A tryptophan, set beside an arginine on one strand, is the most distinctive residue of this site on a DUF11 domain-containing protein from Actinomycetes. The binder is a nanobody. All structures and binding effects described here come from computation, and none has been measured in a laboratory.

Target: MSATTRYRAAMVVGAAALLMGGPAWALPQPAPHAVAAAPSNSDLEAVRIDPDAAPPGGETSLHAFVANLGPEATNSPLVITVNLPRGTEARDPYFPGDCEASGNHRTVRCEFPAGLKSQRTATAIVPIHLDQNLAPGTVLKGRWAVHSPDDRNQQNNRVEFDIKVEDAPPER

Starting nanobody: EVKLVESGGGLVQPGGSLRLSCAASGSTFEILDMGWYRQTPGKQRDLVADIDDELDPYYGDSVKGRFTISRDNTKNTVYLQMNSLKPEDTAVYYCYGFLMFSEKYWGQGTQVTVSS

Modelled complex:
């Protein structure tokens, strides 16, 4: 960690501190270049939205919806991690398109760049396929979380969600 | 900080067996997936096998039936039993862990060489 220091400039430090300090000496913290910014003061809320019900062998999607409650924009990337239950797999295409999945496609990681403003949202979209052999009426439980160094409230950054397995619609 | 410590690689004759182990240490209360990738020079890492925290294994096609992955959640340790080894299995094997906060951690790699 002292090797920490691939710096990002400290953007949310008050301008006076930046002006007085210059990068090398004036801040009370030890910090030569946080070219890395100090973490901001954001509150990232994970909002529960359950996927639509789908039959065995059918498809639905998760919308992992993050709101920045503020007061500041994020200075660091945020990461959404989705953990799908047995009996499902994530399927391409994801949003963002570069989300990464585990070998069994039940864990998906999606990263969003810094700069999510107060009172704005980010959403990862993960398509989900349900195994053909699931019993209709089953409720499968998944979870997801958001993480960022900027998030000052850890009480609202995780969500459990349900996927309801339904019967195939009958022929008319 | 998560640290992954691998053991069990080495030299073995074709048809032989090896067992790899990988233990995770550090603050790792939410390790979702653990497993193994392998890499030969000049190529990307290929998934060998992984296993989630519900102990569901997944295998790459080239190792199905020959390799078995298992996991001890109380020790945060994953094991790869490699049987019927072929020269094509020669590679550096990397342990990985996939955590709830999407930090994907890698071991330093262990060489497996299958040759007479």

Numbering runs sequentially along each chain, without an antibody scheme. Substitutions are always in the binder, and each trial builds on the best design so far and is compared with it.

Problem: L32 in CDR1 rests on target N83, D50 in CDR2 hydrogen-bonds to the target G103 backbone, and the backbone of S102 in CDR3 bonds to target R109. What does L32→V + D50→Y + S102→R do?

Solution: It is expected to reduce affinity greatly, and no reliable complex emerges. Added bulk at 50 or positive charge near target R109 could be responsible.

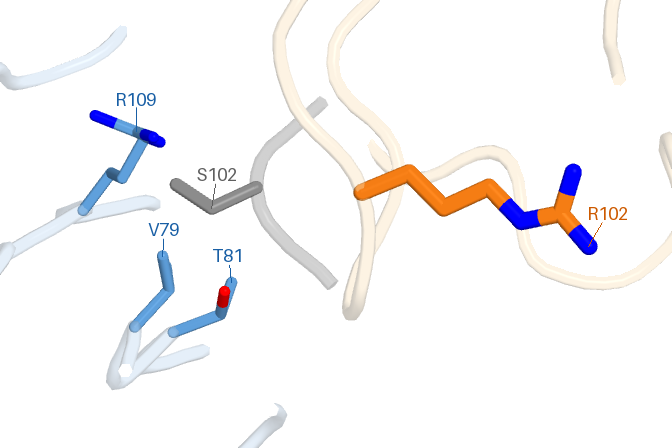
S102→R is overlaid on the earlier pose near target T81 and R109, with the old side chain gray, the new one orange and target residues blue. Each close-up shows one of several predicted models, with close polar atoms joined by dashes; the discussion ignores those that don't recur across predictions.

Problem: Binder L32 meets target N83, D53 in CDR2 grazes target R143, and D56 pairs with target R86 and R106. How does L32→A + D53→E + D56→E fare?

Solution: It is predicted to be deleterious, with uncertain placement. The charges are preserved, so side-chain length may matter.

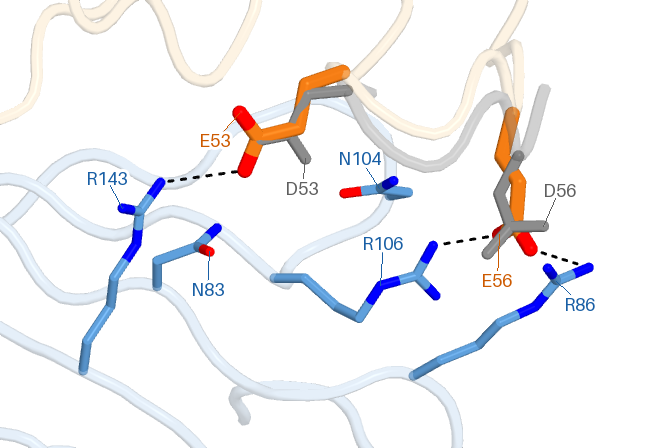
D56→E and D53→E are shown with target R86, R106 and R143.

Problem: Binder D50 and Y58 contact the target's G103 loop, while F98 in CDR3 lies against target S102, T107 and R109. What follows from D50→E + Y58→G + F98→Y?

Solution: A large loss of affinity is predicted, without a dependable pose. Glycine removes a ring that covers the loop, though any of the three could contribute.

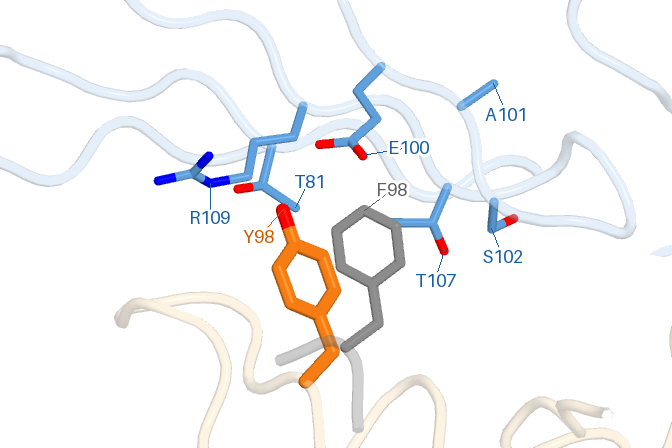
F98→Y is shown with target S102, T107 and R109.

Problem: Binder L32 touches target N83, D33 hydrogen-bonds to target T107, and F98 covers target S102, T107 and R109. What about L32→V + D33→N + F98→M?

Solution: This set is expected to enhance affinity and is carried forward. V32 still meets N83, N33 only brushes target S102 and T107, and M98 lies on T107 and R109. Slimmer side chains may fit better, but no single substitution can be credited.

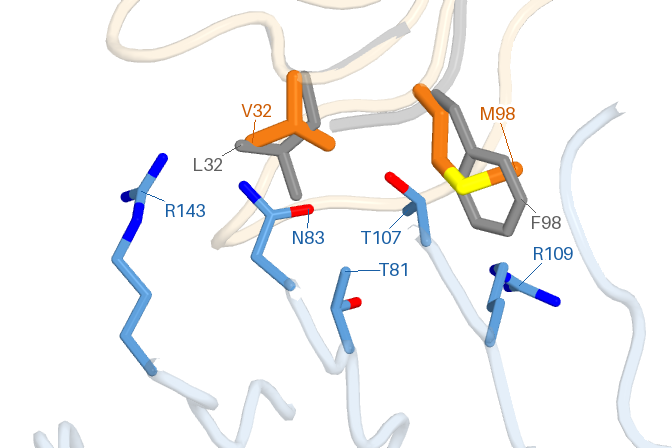
F98→M and L32→V are shown in the new pose with target N83, T107 and R109.

Problem: Binder D52 bonds to target N104 and R106, D56 pairs with target R86 and R106, and Y58 covers target G103 and N104. What does D52→S + D56→T + Y58→T bring?

Solution: It is predicted to be strongly deleterious, leaving no trustworthy pose. Removing two acids from an arginine-rich patch is a plausible cause.

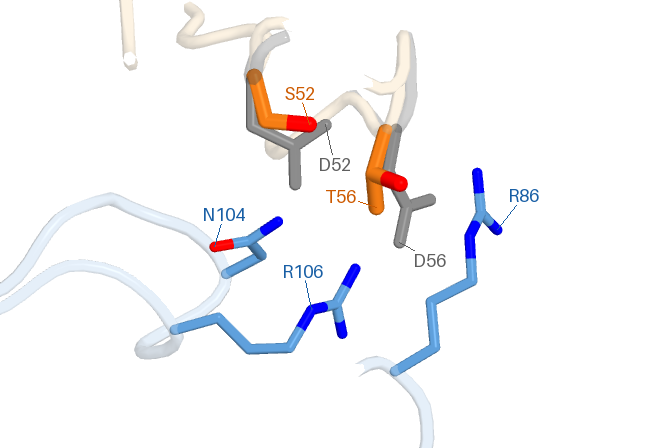
D56→T and D52→S are overlaid on the earlier pose beside target R86, N104 and R106.

Problem: Binder D52 engages target N104 and R106, D53 now pairs with target R143, and E103 in CDR3 skims target R109. How does D52→E + D53→S + E103→D compare?

Solution: Predicted affinity falls sharply, and the binder cannot be placed reliably. Serine cannot keep the R143 salt bridge, and the longer acid at 52 may fit poorly.

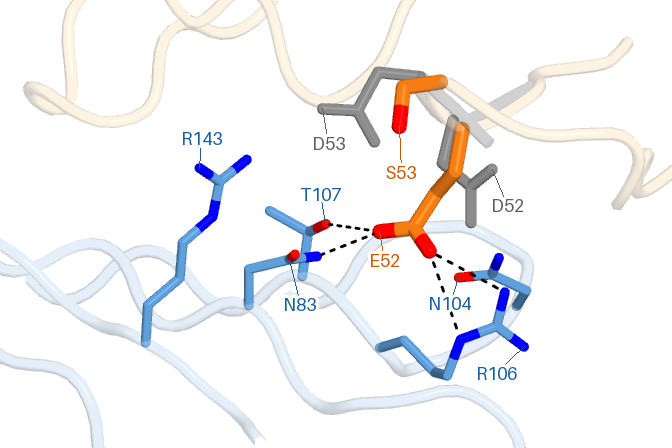
D52→E and D53→S are shown with target N104, R106 and R143.

Problem: E54 in CDR2 holds target R86 through a backbone hydrogen bond and a salt bridge. What does E54→D do?

Solution: It is predicted to be roughly neutral and is not kept. The pose shifts, but D54 retains both interactions and lies against R86, suggesting that either acid length serves.

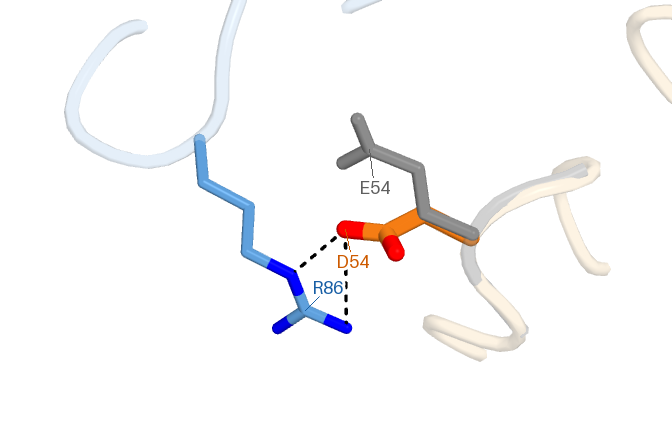
E54→D is shown beside target R86.

Problem: Binder Y58 rests on target G103 and N104. What happens with Y58→M?

Solution: This is expected to reduce affinity. In a shifted pose, M58 reaches only N104, although binder N33 gains hydrogen bonds to target S102 and N104. A flat ring probably covers the exposed glycine better.

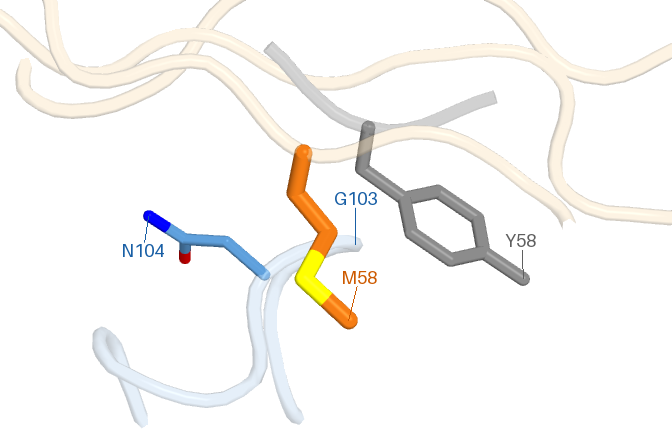
Y58→M is shown with target G103 and N104.

Problem: Binder D50 hydrogen-bonds to the backbone of target G103. How does D50→N fare?

Solution: It is predicted to be severely deleterious, with no credible complex. Asparagine is nearly the same size, so the charged carboxylate, a stronger hydrogen-bond acceptor, seems important.

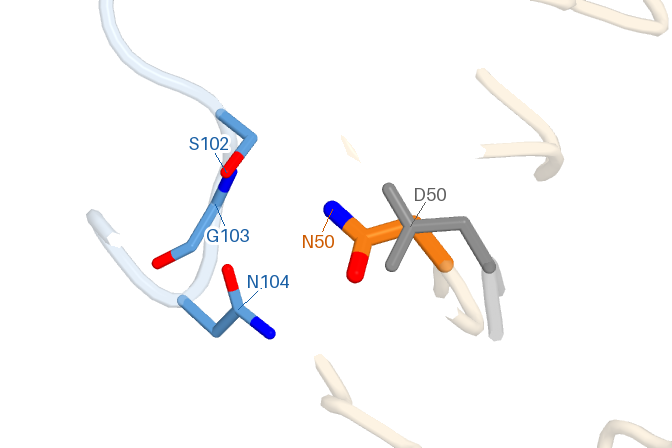
D50→N is shown with target S102, G103 and N104.

Problem: F101 in CDR3 lies against target A145, N157 and R158, and its backbone bonds to target H147. What follows from F101→E?

Solution: It is predicted to be beneficial and joins the best design so far. E101 keeps the backbone bond and contact with A145 and R158, while adding a salt bridge to R158. That charge pairing probably outweighs the lost ring and binder D56's looser contact with target R86.

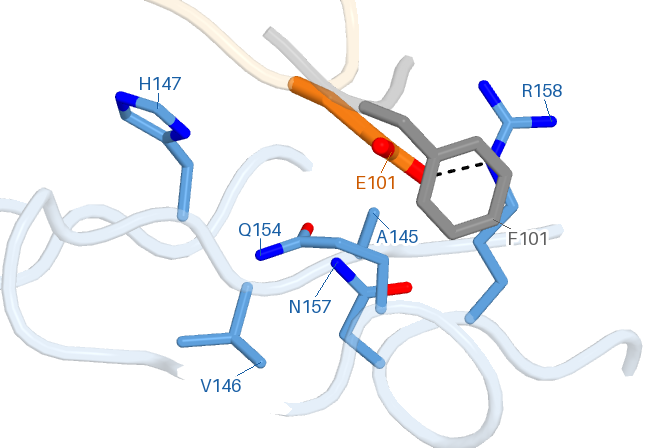
F101→E is shown with target A145, H147, N157 and R158.

Problem: Binder E103 makes only glancing contact with target R109. What does E103→K do?

Solution: A loss of affinity is expected. K103 finds no stable partner, and binder E101 no longer nestles against target R158. Repulsion from this positive surface is a likely reason.

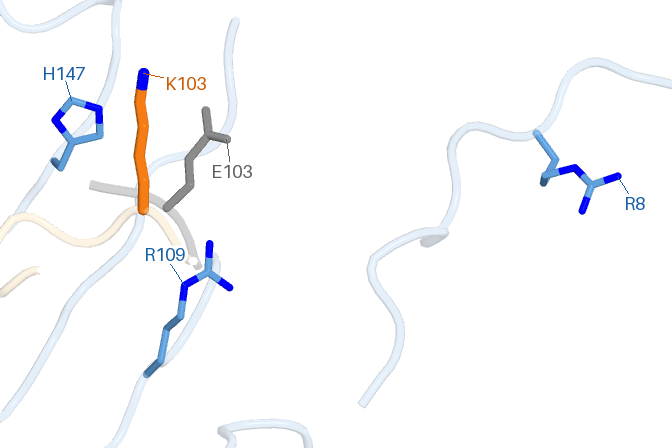
E103→K is shown with target R8, R109 and H147.

Problem: Binder V32 meets target N83, D52 engages target N104 and R106, and M100 in CDR3 spans target T81, R143, W144 and A145. What about V32→K + D52→H + M100→K?

Solution: The trio is expected to reduce affinity greatly and yields no convincing pose. It removes an acid and brings two lysines toward arginines, which may repel them.

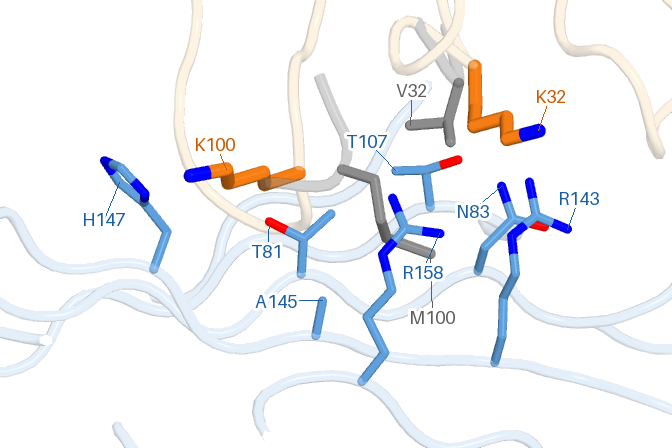
M100→K and V32→K are overlaid on the earlier pose near target T81, N83 and R143.

Problem: Binder D52 hydrogen-bonds to target N104 and forms a salt bridge with target R106. What does D52→E do alone?

Solution: It is predicted to be deleterious. E52 still touches both residues, but trades those bonds for hydrogen bonds to target S102 and T107. The extra carbon apparently carries the charge past its partner.

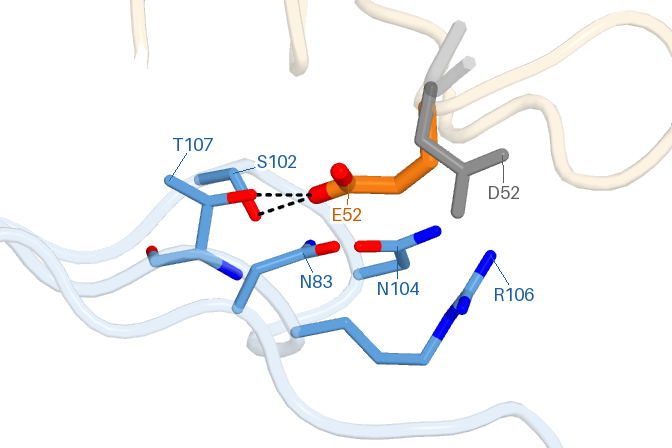
D52→E is shown with target S102, N104, R106 and T107.

Problem: Binder E54 pairs with target R86, L99 in CDR3 grazes target T81, and M100 spans target T81, R143, W144 and A145. How does E54→H + L99→P + M100→I compare?

Solution: It is expected to enhance affinity and becomes the best design so far. H54 lies against R86, keeping the backbone bond without the salt bridge, while P99 grazes T81 and I100 rests only on T81. Binder N33, D53 and M98 gain contacts with target T107, N83 and T81 respectively, though E101 loses its backbone bond to target H147. Proline may stiffen CDR3 helpfully, but its effect is not isolated.

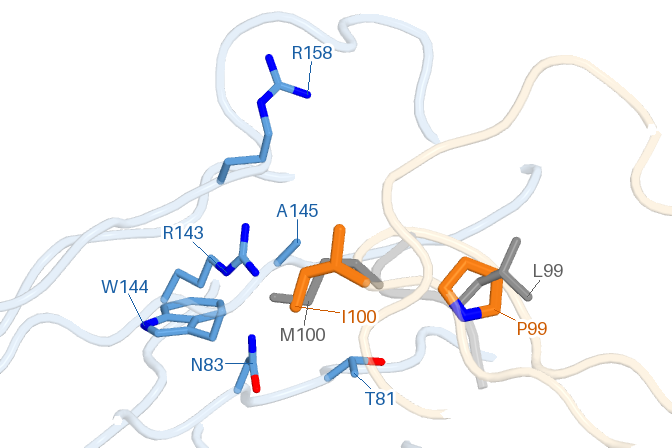
M100→I and L99→P are shown with target T81, R143, W144 and A145.

Problem: Binder D50 bonds to target G103, D53 engages target N83 and R143, and S102 skims target H147. What does D50→E + D53→S + S102→T bring?

Solution: Predicted affinity drops. E50 keeps the G103 bond and T102 still skims H147, but S53 loses both its hydrogen bond and its salt bridge. That loss may outweigh gains elsewhere, such as binder I100 reaching target R143 and W144.

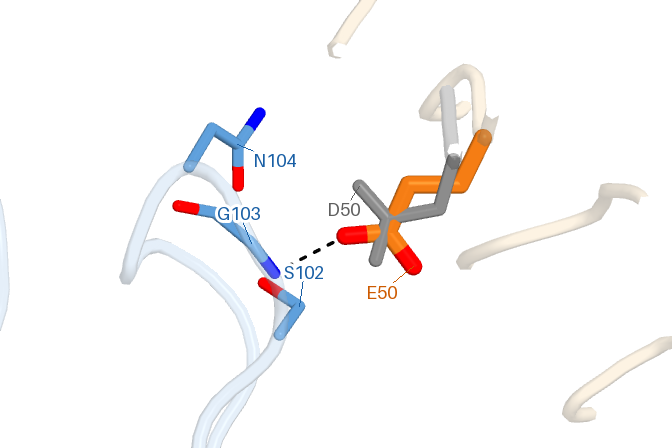
D50→E is shown with target S102, G103 and N104.

Problem: Binder V32 meets target N83, P99 grazes target T81, and E101 rests on target A145 while bonding to N157 and R158. What follows from V32→L + P99→L + E101→F?

Solution: These reversions are predicted to be strongly deleterious. L32 and L99 keep similar contacts, but F101 merely leans on R158, which binder E30 now pairs with. Losing E101's polar bonds probably contributes, consistent with the earlier single substitution there.

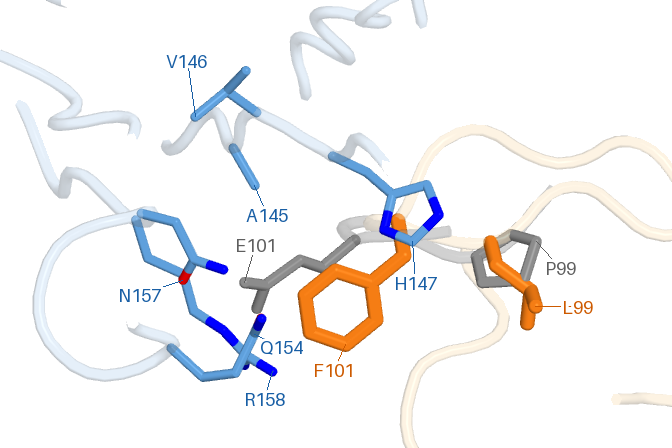
E101→F and P99→L are shown with target A145, N157 and R158.

Problem: Binder D50 bonds to target G103, D52 to target N104 and R106, and D53 to target N83 and R143. How does D50→S + D52→V + D53→N fare?

Solution: A steep fall in affinity is expected, with no reliable pose. Stripping three charges from CDR2 probably undoes its match to the positive surface.

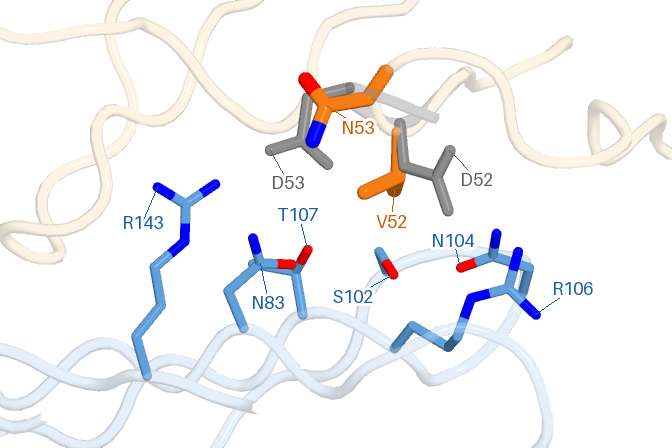
D53→N and D52→V are overlaid on the earlier pose near target N83, R106 and R143.

The best design overall carries L32→V + D33→N + E54→H + F98→M + L99→P + M100→I + F101→E. It is predicted to bind far more strongly than the start, with a confidently modelled interface.

Final nanobody: EVKLVESGGGLVQPGGSLRLSCAASGSTFEIVNMGWYRQTPGKQRDLVADIDDHLDPYYGDSVKGRFTISRDNTKNTVYLQMNSLKPEDTAVYYCYGMPIESEKYWGQGTQVTVSS

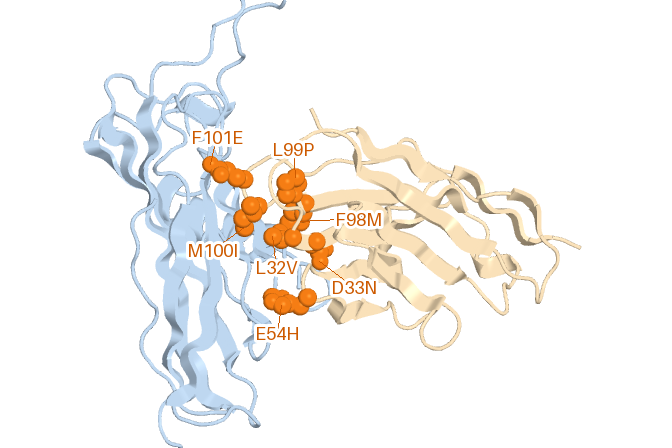
The final complex shows the target in pale blue, the binder in pale orange and the changed side chains as orange spheres.

The predictions favor a binder that meets this target's arginines with well-placed acids. Binder D52 and D56 pair with target R106, D56 also with R86, E30 and D53 with R143, and E101 with R158. The target's G103 loop appears to want aspartate at binder 50 and an aromatic ring at 58. Moderate nonpolar side chains at binder 32, 98 and 100 cover target N83, T107 and T81, while histidine at 54 and proline at 99 are supported only as part of a group. The predictions argue against neutralizing D50, lengthening D52, removing several CDR2 acids together, or bringing positive charges toward the target's arginines.